# Substitutions in a nanobody against a putative endonuclease from Algoriphagus

The target is a putative endonuclease from Algoriphagus, possibly a single domain of it: MAALYVLFSEKLNKYYVGACTNLERRLYEHDIGHSKFTSTGIPWILVYQETFDDLQAAKRRESQIKKMKSRKYIEVLISSVQ

The starting binder is a nanobody (VHH) of 119 residues: QVQLQESGGGLVQAGGSLRLSCAASGSTFRIYASGWYRQAPGKEREFVAAILGNGNTNYRDSVKGRFTISRDNAKNTVYLQMNSLKPEDTAVYYCAAFLKIEGEFRNYWGQGTQVTVSS

Predicted structure:
């Protein structure tokens, strides 16, 4: 199992989009600053996720979302899963 | 404006339980994600548990099976039931709410509540 996930940093006022096979371990790595791209924005909060059968599918979804280059698109995703 | 107020912290013996609450109040808003984070002295604030808009929950590995996050949408309140507490759970616990107010997403933190677990 794998996940596409979205974090938010109030410090940076930015979203981060990632994909992983162990979301809980990945969140720990972000919290302790072991991720190059997120270390300056700690603390991060989890605001969205989608679950997939494997990492390849989660990574395709991550790329799809990142290609949109759109904060509004991310916010639409967050709003739509109610 | 929105305020988050944590309650339910305290001093407890190892093996004990606490229930934290986080009530959101203020202007009209809708909550899309809630979570609990904790910070021990000299460390960064770290993830503990989250509950997302669709009800999905996530937990830090070290608290899985011991902690349960839940919410009451009618009261705009999120809870953390903490069972089988260990000294390493000692920290200030903060709630976070990711919410939409006046069409904009914002994150709010509570002031924190101290949890101390003695051996």
């Amino acid at each position: 199992m794998a996940a596409l996930y979205v974090l938010f940093s109030e410090k940076l006022n930015k979203y981060y989009v990632g994909a992983c096979t162990n979301l809980e371990r990945r969140l720990y790595e972000h919290d302790i600053g072991h991720s190059k791209f997120t270390s300056t924005g700690i603390p991060w909060i989890l605001v969205y996720q989608e679950t997939f059968d494997d990492l390849q599918a989660a990574k395709r979804r991550e790329s799809q979302i990142k290609k949109m280059k759109s904060r509004k698109y991310i916010e639409v995703l967050i709003s739509s899963v109610q | 404006q929105v305020q988050l107020q944590e309650s339910g912290g305290g001093l407890v013996q190892a093996g004990g339980s606490l229930r934290l609450s986080c009530a959101a109040s203020g202007s009209t808003f809708r909550i899309y994600a809630s979570g609990w984070y904790r910070q021990a002295p000299g460390k960064e604030r770290e993830f503990v548990a989250a509950i997302l808009g669709n009800g999905n929950t996530n937990y830090r590995d070290s608290v899985k099976g011991r902690f349960t996050i839940s919410r009451d949408n009618a009261k705009n309140t999120v809870y953390l039931q903490m069972n089988s507490l260990k000294p390493e759970d000692t920290a200030v616990y903060y709630c976070a709410a990711f919410l939409k107010i006046e069409g904009e997403f914002r994150n709010y933190w509570g002031q924190g509540t101290q949890v101390t677990v003695s051996s």

Numbering runs sequentially along each chain, without an antibody numbering scheme. All structures are computed, and the effect of each substitution is inferred from a model's assessment of the interface, not measured.

The site centers on the target's strands, which present F8, Y15 and the stretch from I45 to Q49, a largely hydrophobic surface. Target helices contribute L23, E24, L27, Y28 and D31 in one region and E75, I78 and S79 in another, while loops add E10, P43, W44, V81 and Q82. The nanobody meets this site with its three complementarity-determining regions (CDRs) and part of its framework. Each mutant is made from the running best, initially the starting design, and compared with it.

## R30H

In the binder's CDR1, R30 lies against target Q82 and hydrogen-bonds to it. For binding to the target, R30H is predicted to be inconsequential.

H30 makes no steady contact with the target, so the link to Q82 appears dispensable. Polar contacts with the end of a chain often contribute little, since water competes for them. The running best keeps R30.

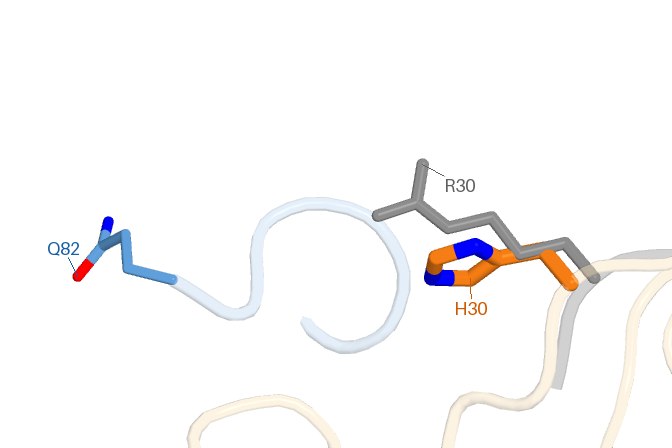
R30H near target Q82, with the old side chain in gray, the new one in orange and the target in blue. In every panel, a dashed line is a polar contact in that particular model; the text counts only contacts that most of the models share.

## N107L

N107, in CDR3, rests on target F8 and I45. With leucine in its place, predicted affinity goes up.

L107 touches the same two residues and also target E10. A nonpolar side chain probably suits the phenyl ring and isoleucine better than an amide, which gives up favorable interactions with water when covered. N107L is carried forward.

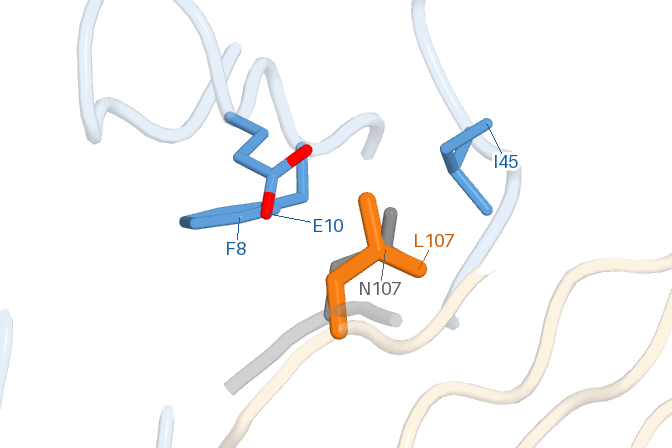
N107L with target F8, E10 and I45.

## K100H

In the running best, K100 of CDR3 donates a hydrogen bond to target S79. K100H leaves modelled binding essentially unchanged.

The histidine finds no consistent partner on the target, which suggests that the bond from the flexible lysine is worth little. K100 stays.

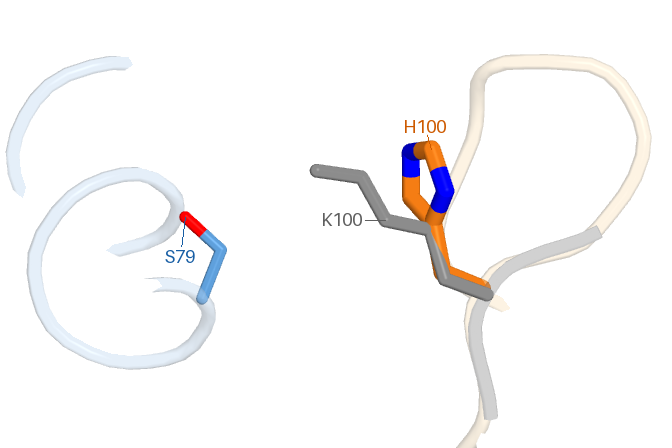
K100H with target S79.

## N56P

N56, in CDR2, sits against target Q49. The N56P mutant outperforms the running best in the prediction.

P56 still touches Q49. Elsewhere, binder N58 gains contact with target L27, while framework R45 and E46 lose theirs with target P43 and D31, respectively. Proline restricts the backbone and may hold CDR2 in a favorable shape, although the contacts alone do not explain the gain. P56 joins L107 in the running best.

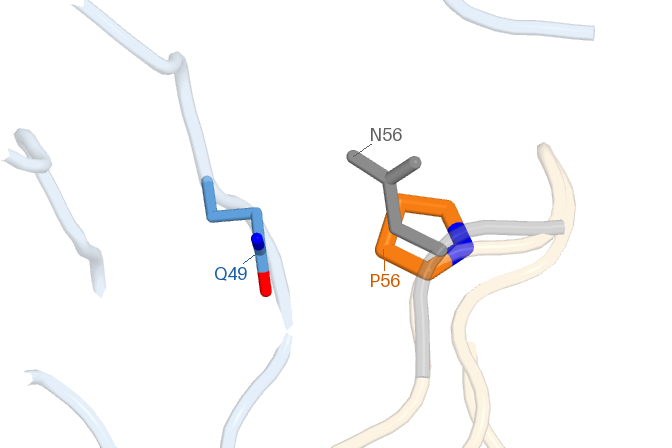
N56P with target Q49.

## A33F and F98Q

A33 in CDR1 touches target V47, and F98 in CDR3 sits among target F8, Y15, V47 and I78. Together, A33F and F98Q are predicted to be very harmful to binding.

F33 reaches target I45, L46 and V47. Q98 keeps V47 and hydrogen-bonds to Y15 but loses F8 and I78. Binder N58 also parts from target E24 and L27, and binder Y59 loses its backbone hydrogen bond to E24. A polar group in the hydrophobic cluster, crowding at position 33, or both could be responsible. Neither substitution is kept.

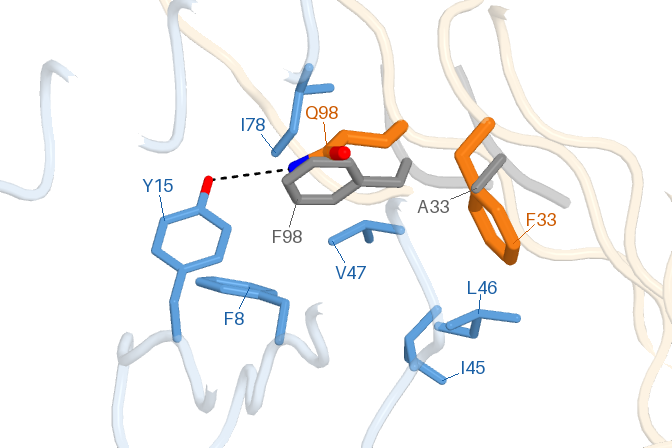
A33F and F98Q with target F8, Y15, I45, L46, V47 and I78.

## N58Y

N58 of CDR2 contacts target L23, E24 and L27 and hydrogen-bonds to Q49. With tyrosine here, predicted affinity stays about level.

Y58 keeps the helix contacts and adds target L46, but the hydrogen bond goes, as does the contact between binder P56 and target Q49. The ring's added surface may offset these losses. N58 is retained.

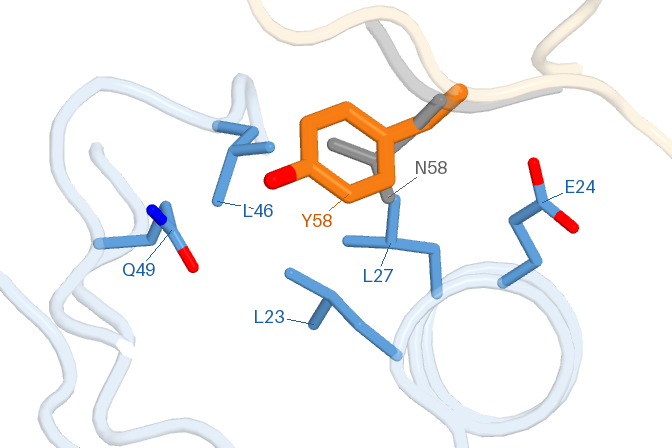
N58Y with target L23, E24, L27, L46 and Q49.

## L52E

L52, also in CDR2, lies along the target strand from L46 to Q49. L52E greatly weakens predicted binding.

E52 hydrogen-bonds to the backbone of target Y48 and Q49 and to the Q49 side chain, but no longer covers L46 or V47. Binder P56 loses target Q49, and binder N58 loses target L23 and L27. The new bonds probably cannot repay the lost hydrophobic contact and the cost of partly burying a charge. L52 stays.

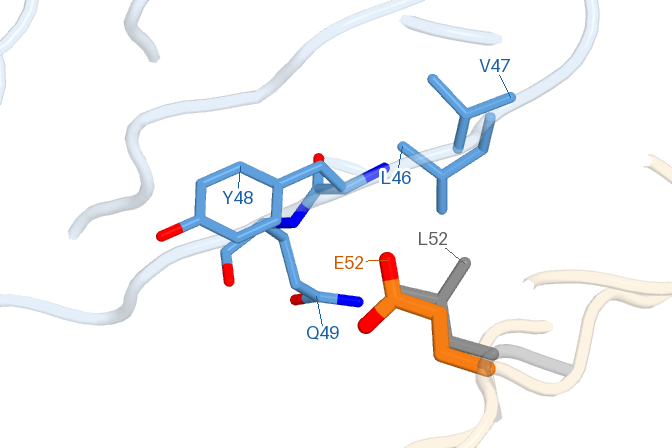
L52E with target L46, V47, Y48 and Q49.

## F105D

F105 in CDR3 leans on the target helix at E75, I78 and S79. In the model, the F105D mutant underperforms the running best.

D105 gives up that packing and places a negative charge near target E75; the hydrogen bond from binder K100 to target S79 also disappears. Both repulsion and the missing ring are likely to contribute. F105 is kept.

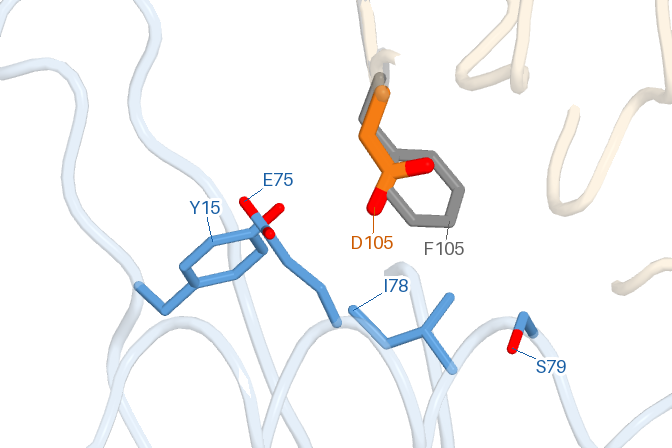
F105D with target Y15, E75, I78 and S79.

## F98M

Here F98, whose ring touches target F8, Y15, V47 and I78, is changed on its own. For binding to the target, F98M is computed to be harmful.

M98 retains only F8 and V47, and binder N58 loses contact with target L27. Hydrophobicity alone seems insufficient: a flexible methionine apparently cannot span this patch as a flat ring does. The running best keeps F98.

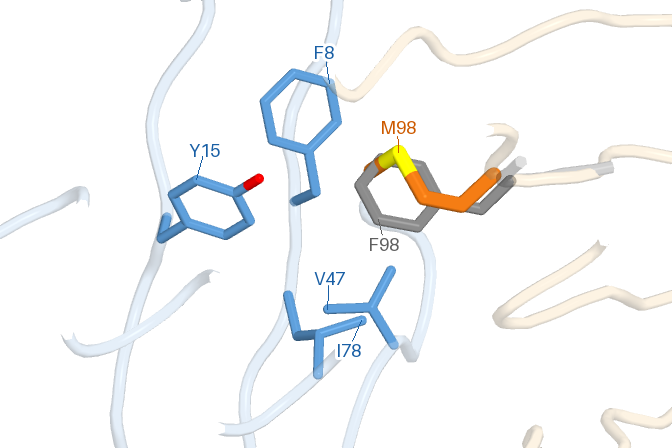
F98M with target F8, Y15, V47 and I78.

## L107Y

Binder L107 contacts target F8, E10 and I45. When it becomes tyrosine, predicted affinity drops sharply.

Y107 touches the same residues. Binder F98 gains target I45, while binder W109 loses it and binder F105 loses target S79. These small shifts do not account for so large an effect, though the tyrosine hydroxyl may be poorly accommodated here. L107 remains in the running best.

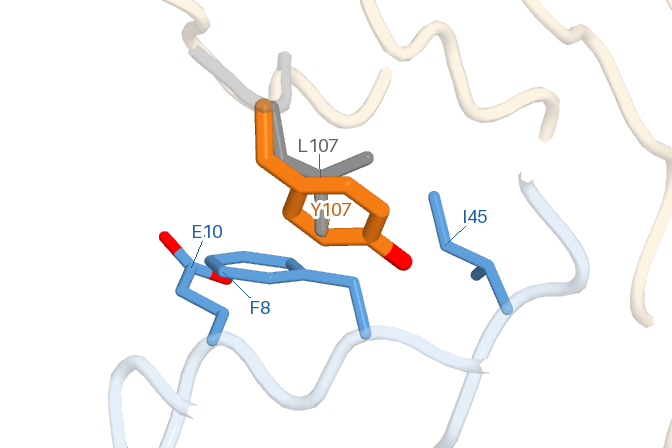
L107Y with target F8, E10 and I45.

## Y59F

Y59 of CDR2 hydrogen-bonds to target E24 through its backbone. Y59F is expected to leave binding much as it is.

F59 makes the same bond. A main-chain interaction does not need the side-chain hydroxyl, which likely explains the tolerance. Y59 stays.

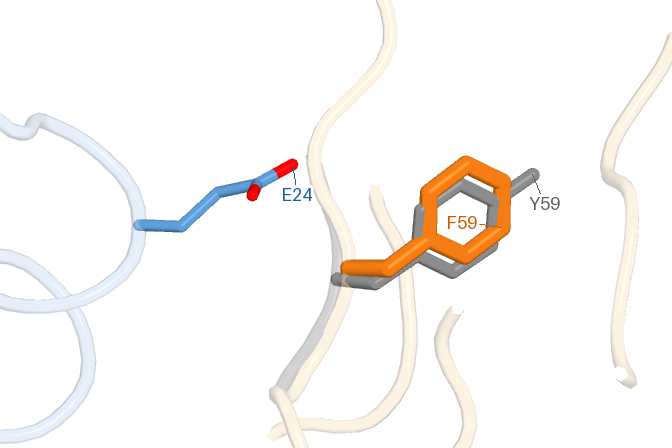
Y59F with target E24.

## G53I and L107F

G53 in CDR2 only grazes target Q82, while binder L107 rests on target F8, E10 and I45. The mutant combining G53I and L107F is predicted to outperform the running best.

I53 now meets target V81, and F107 keeps the leucine's partners. In the framework, Y37 gains target P43 and W109 loses target I45. Either substitution could add useful nonpolar surface, and their contributions cannot be separated here. Both are carried forward alongside P56.

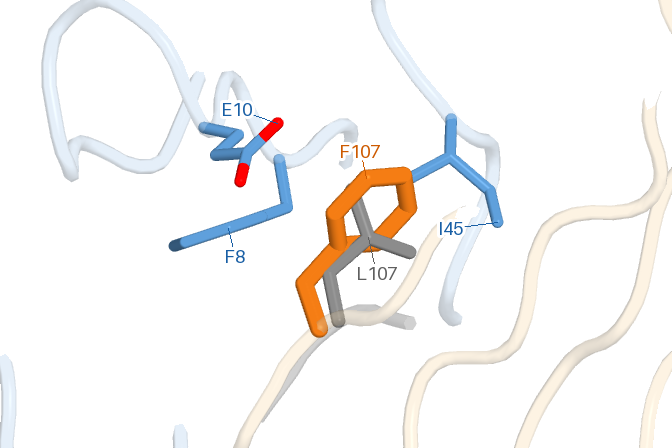
L107F with target F8, E10 and I45.

## N58L

Binder N58 still touches target L23, E24 and L27 and hydrogen-bonds to Q49. N58L is predicted to be detrimental to binding.

L58 trades the Q49 bond for contact with target L46, and framework F47 loses its packing against target D31. Tyrosine makes the same trade at position 58 without a penalty, so the missing bond is not a full explanation. The smaller leucine may compensate less well, although the two mutants also have different parents. N58 is kept.

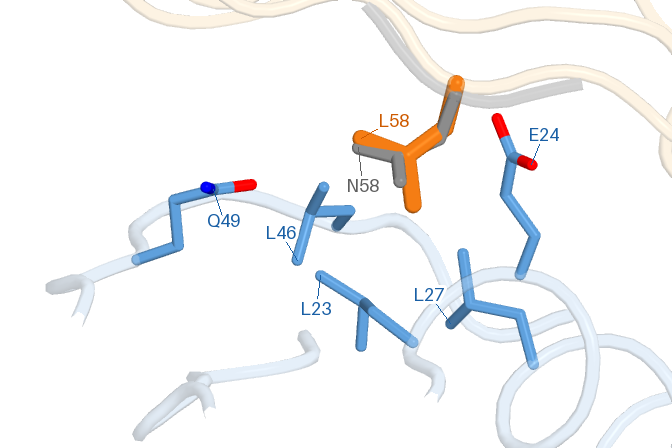
N58L with target L23, E24, L27, L46 and Q49.

## F98Y

The ring of binder F98 contacts target F8, Y15, V47 and I78. With F98Y, computed affinity is roughly flat.

Y98 preserves all these contacts and adds a hydrogen bond to Y15. Taken with the methionine result, this suggests that the aromatic ring is what matters and that the extra bond brings little net benefit. F98 stays.

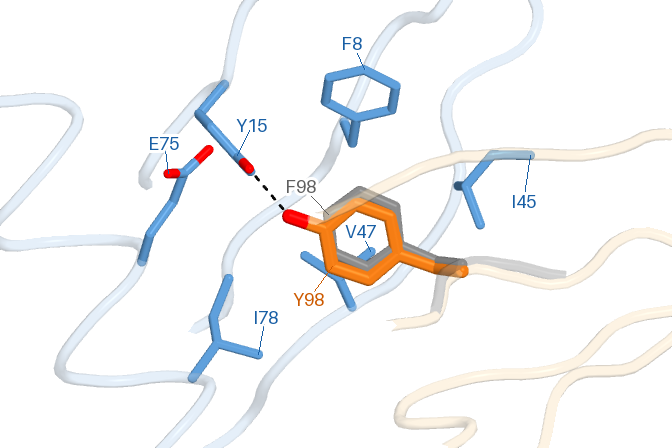
F98Y with target F8, Y15, I45, V47, E75 and I78.

## P56N and F107Q

Binder P56 touches target Q49, and binder F107 covers target F8, E10 and I45. Combined, P56N and F107Q weaken modelled binding.

N56 scarcely reaches Q49, while Q107 keeps the ring's partners. Binder Y37 loses target P43 and its hydrogen bond to the W44 backbone, and binder F47 loses packing with target D31. Binder N58 gains target L46, and binder F98 and W109 gain target I45. A looser CDR2 and a polar residue at 107 are both plausible causes. Neither substitution is adopted.

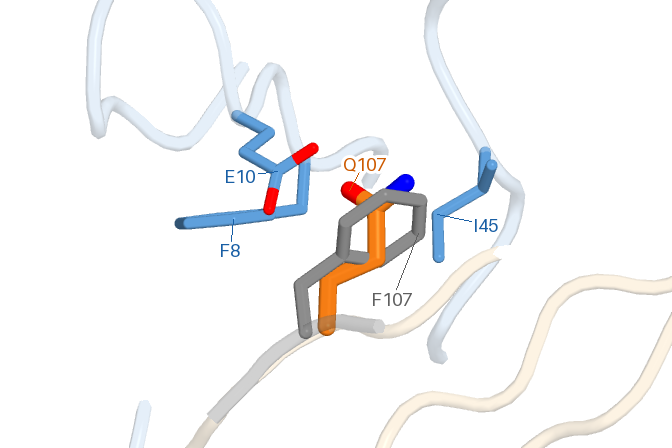
F107Q with target F8, E10 and I45.

## F107N

F107N restores the starting residue where the binder's ring meets target F8, E10 and I45. In the prediction, this mutant falls short of the running best.

N107 touches F8 and I45 and hydrogen-bonds to E10. Binder W109 regains target I45, while binder Y37 and F47 lose packing with target P43 and D31, respectively. As with N107L, the comparison suggests that nonpolar coverage here is worth more than an amide, even one with a hydrogen-bond partner. F107 is retained.

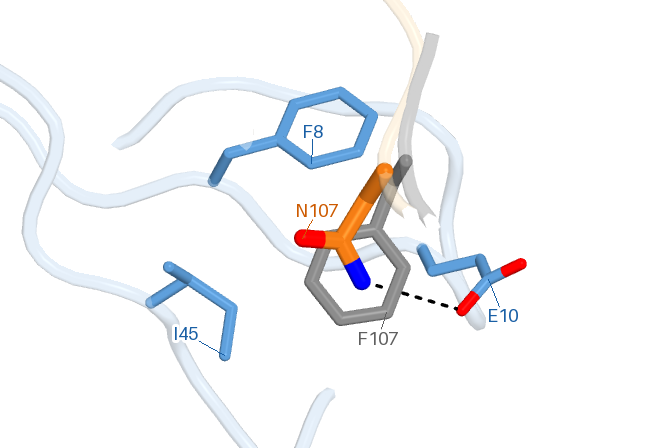
F107N with target F8, E10 and I45.

## The design with G53I, N56P and N107F

The best design overall differs from the start by G53I, N56P and N107F: QVQLQESGGGLVQAGGSLRLSCAASGSTFRIYASGWYRQAPGKEREFVAAILINGPTNYRDSVKGRFTISRDNAKNTVYLQMNSLKPEDTAVYYCAAFLKIEGEFRFYWGQGTQVTVSS

Its predicted binding is far better than that of the starting design, and its interface is modelled with confidence.

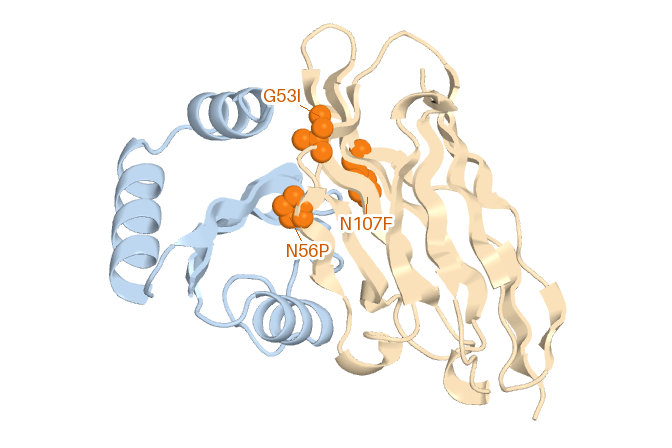
The whole complex, with the target in pale blue, the binder in pale orange and the side chains that differ from the start as orange spheres.

## What this target wants from a binder

The predictions favor nonpolar coverage of the target's strands and the helix around I78. Binder position 52 suits leucine along target L46 to Q49, and position 98 needs an aromatic ring, either phenylalanine or tyrosine. Phenylalanine suits position 105, against the helix, and leucine or phenylalanine suits position 107, over target F8 and I45.

Around this core, the predictions favor proline at binder position 56 and asparagine at 58, where tyrosine is also tolerated. Isoleucine at 53 is supported only in combination with F107. Positions 30, 59 and 100 accept the replacements tried.

The predictions argue against acidic residues at 52 and 105, methionine at 98, leucine at 58, tyrosine or asparagine at 107, and the pairs A33F with F98Q and P56N with F107Q. On this surface, an added hydrogen bond is not expected to make up for lost hydrophobic packing.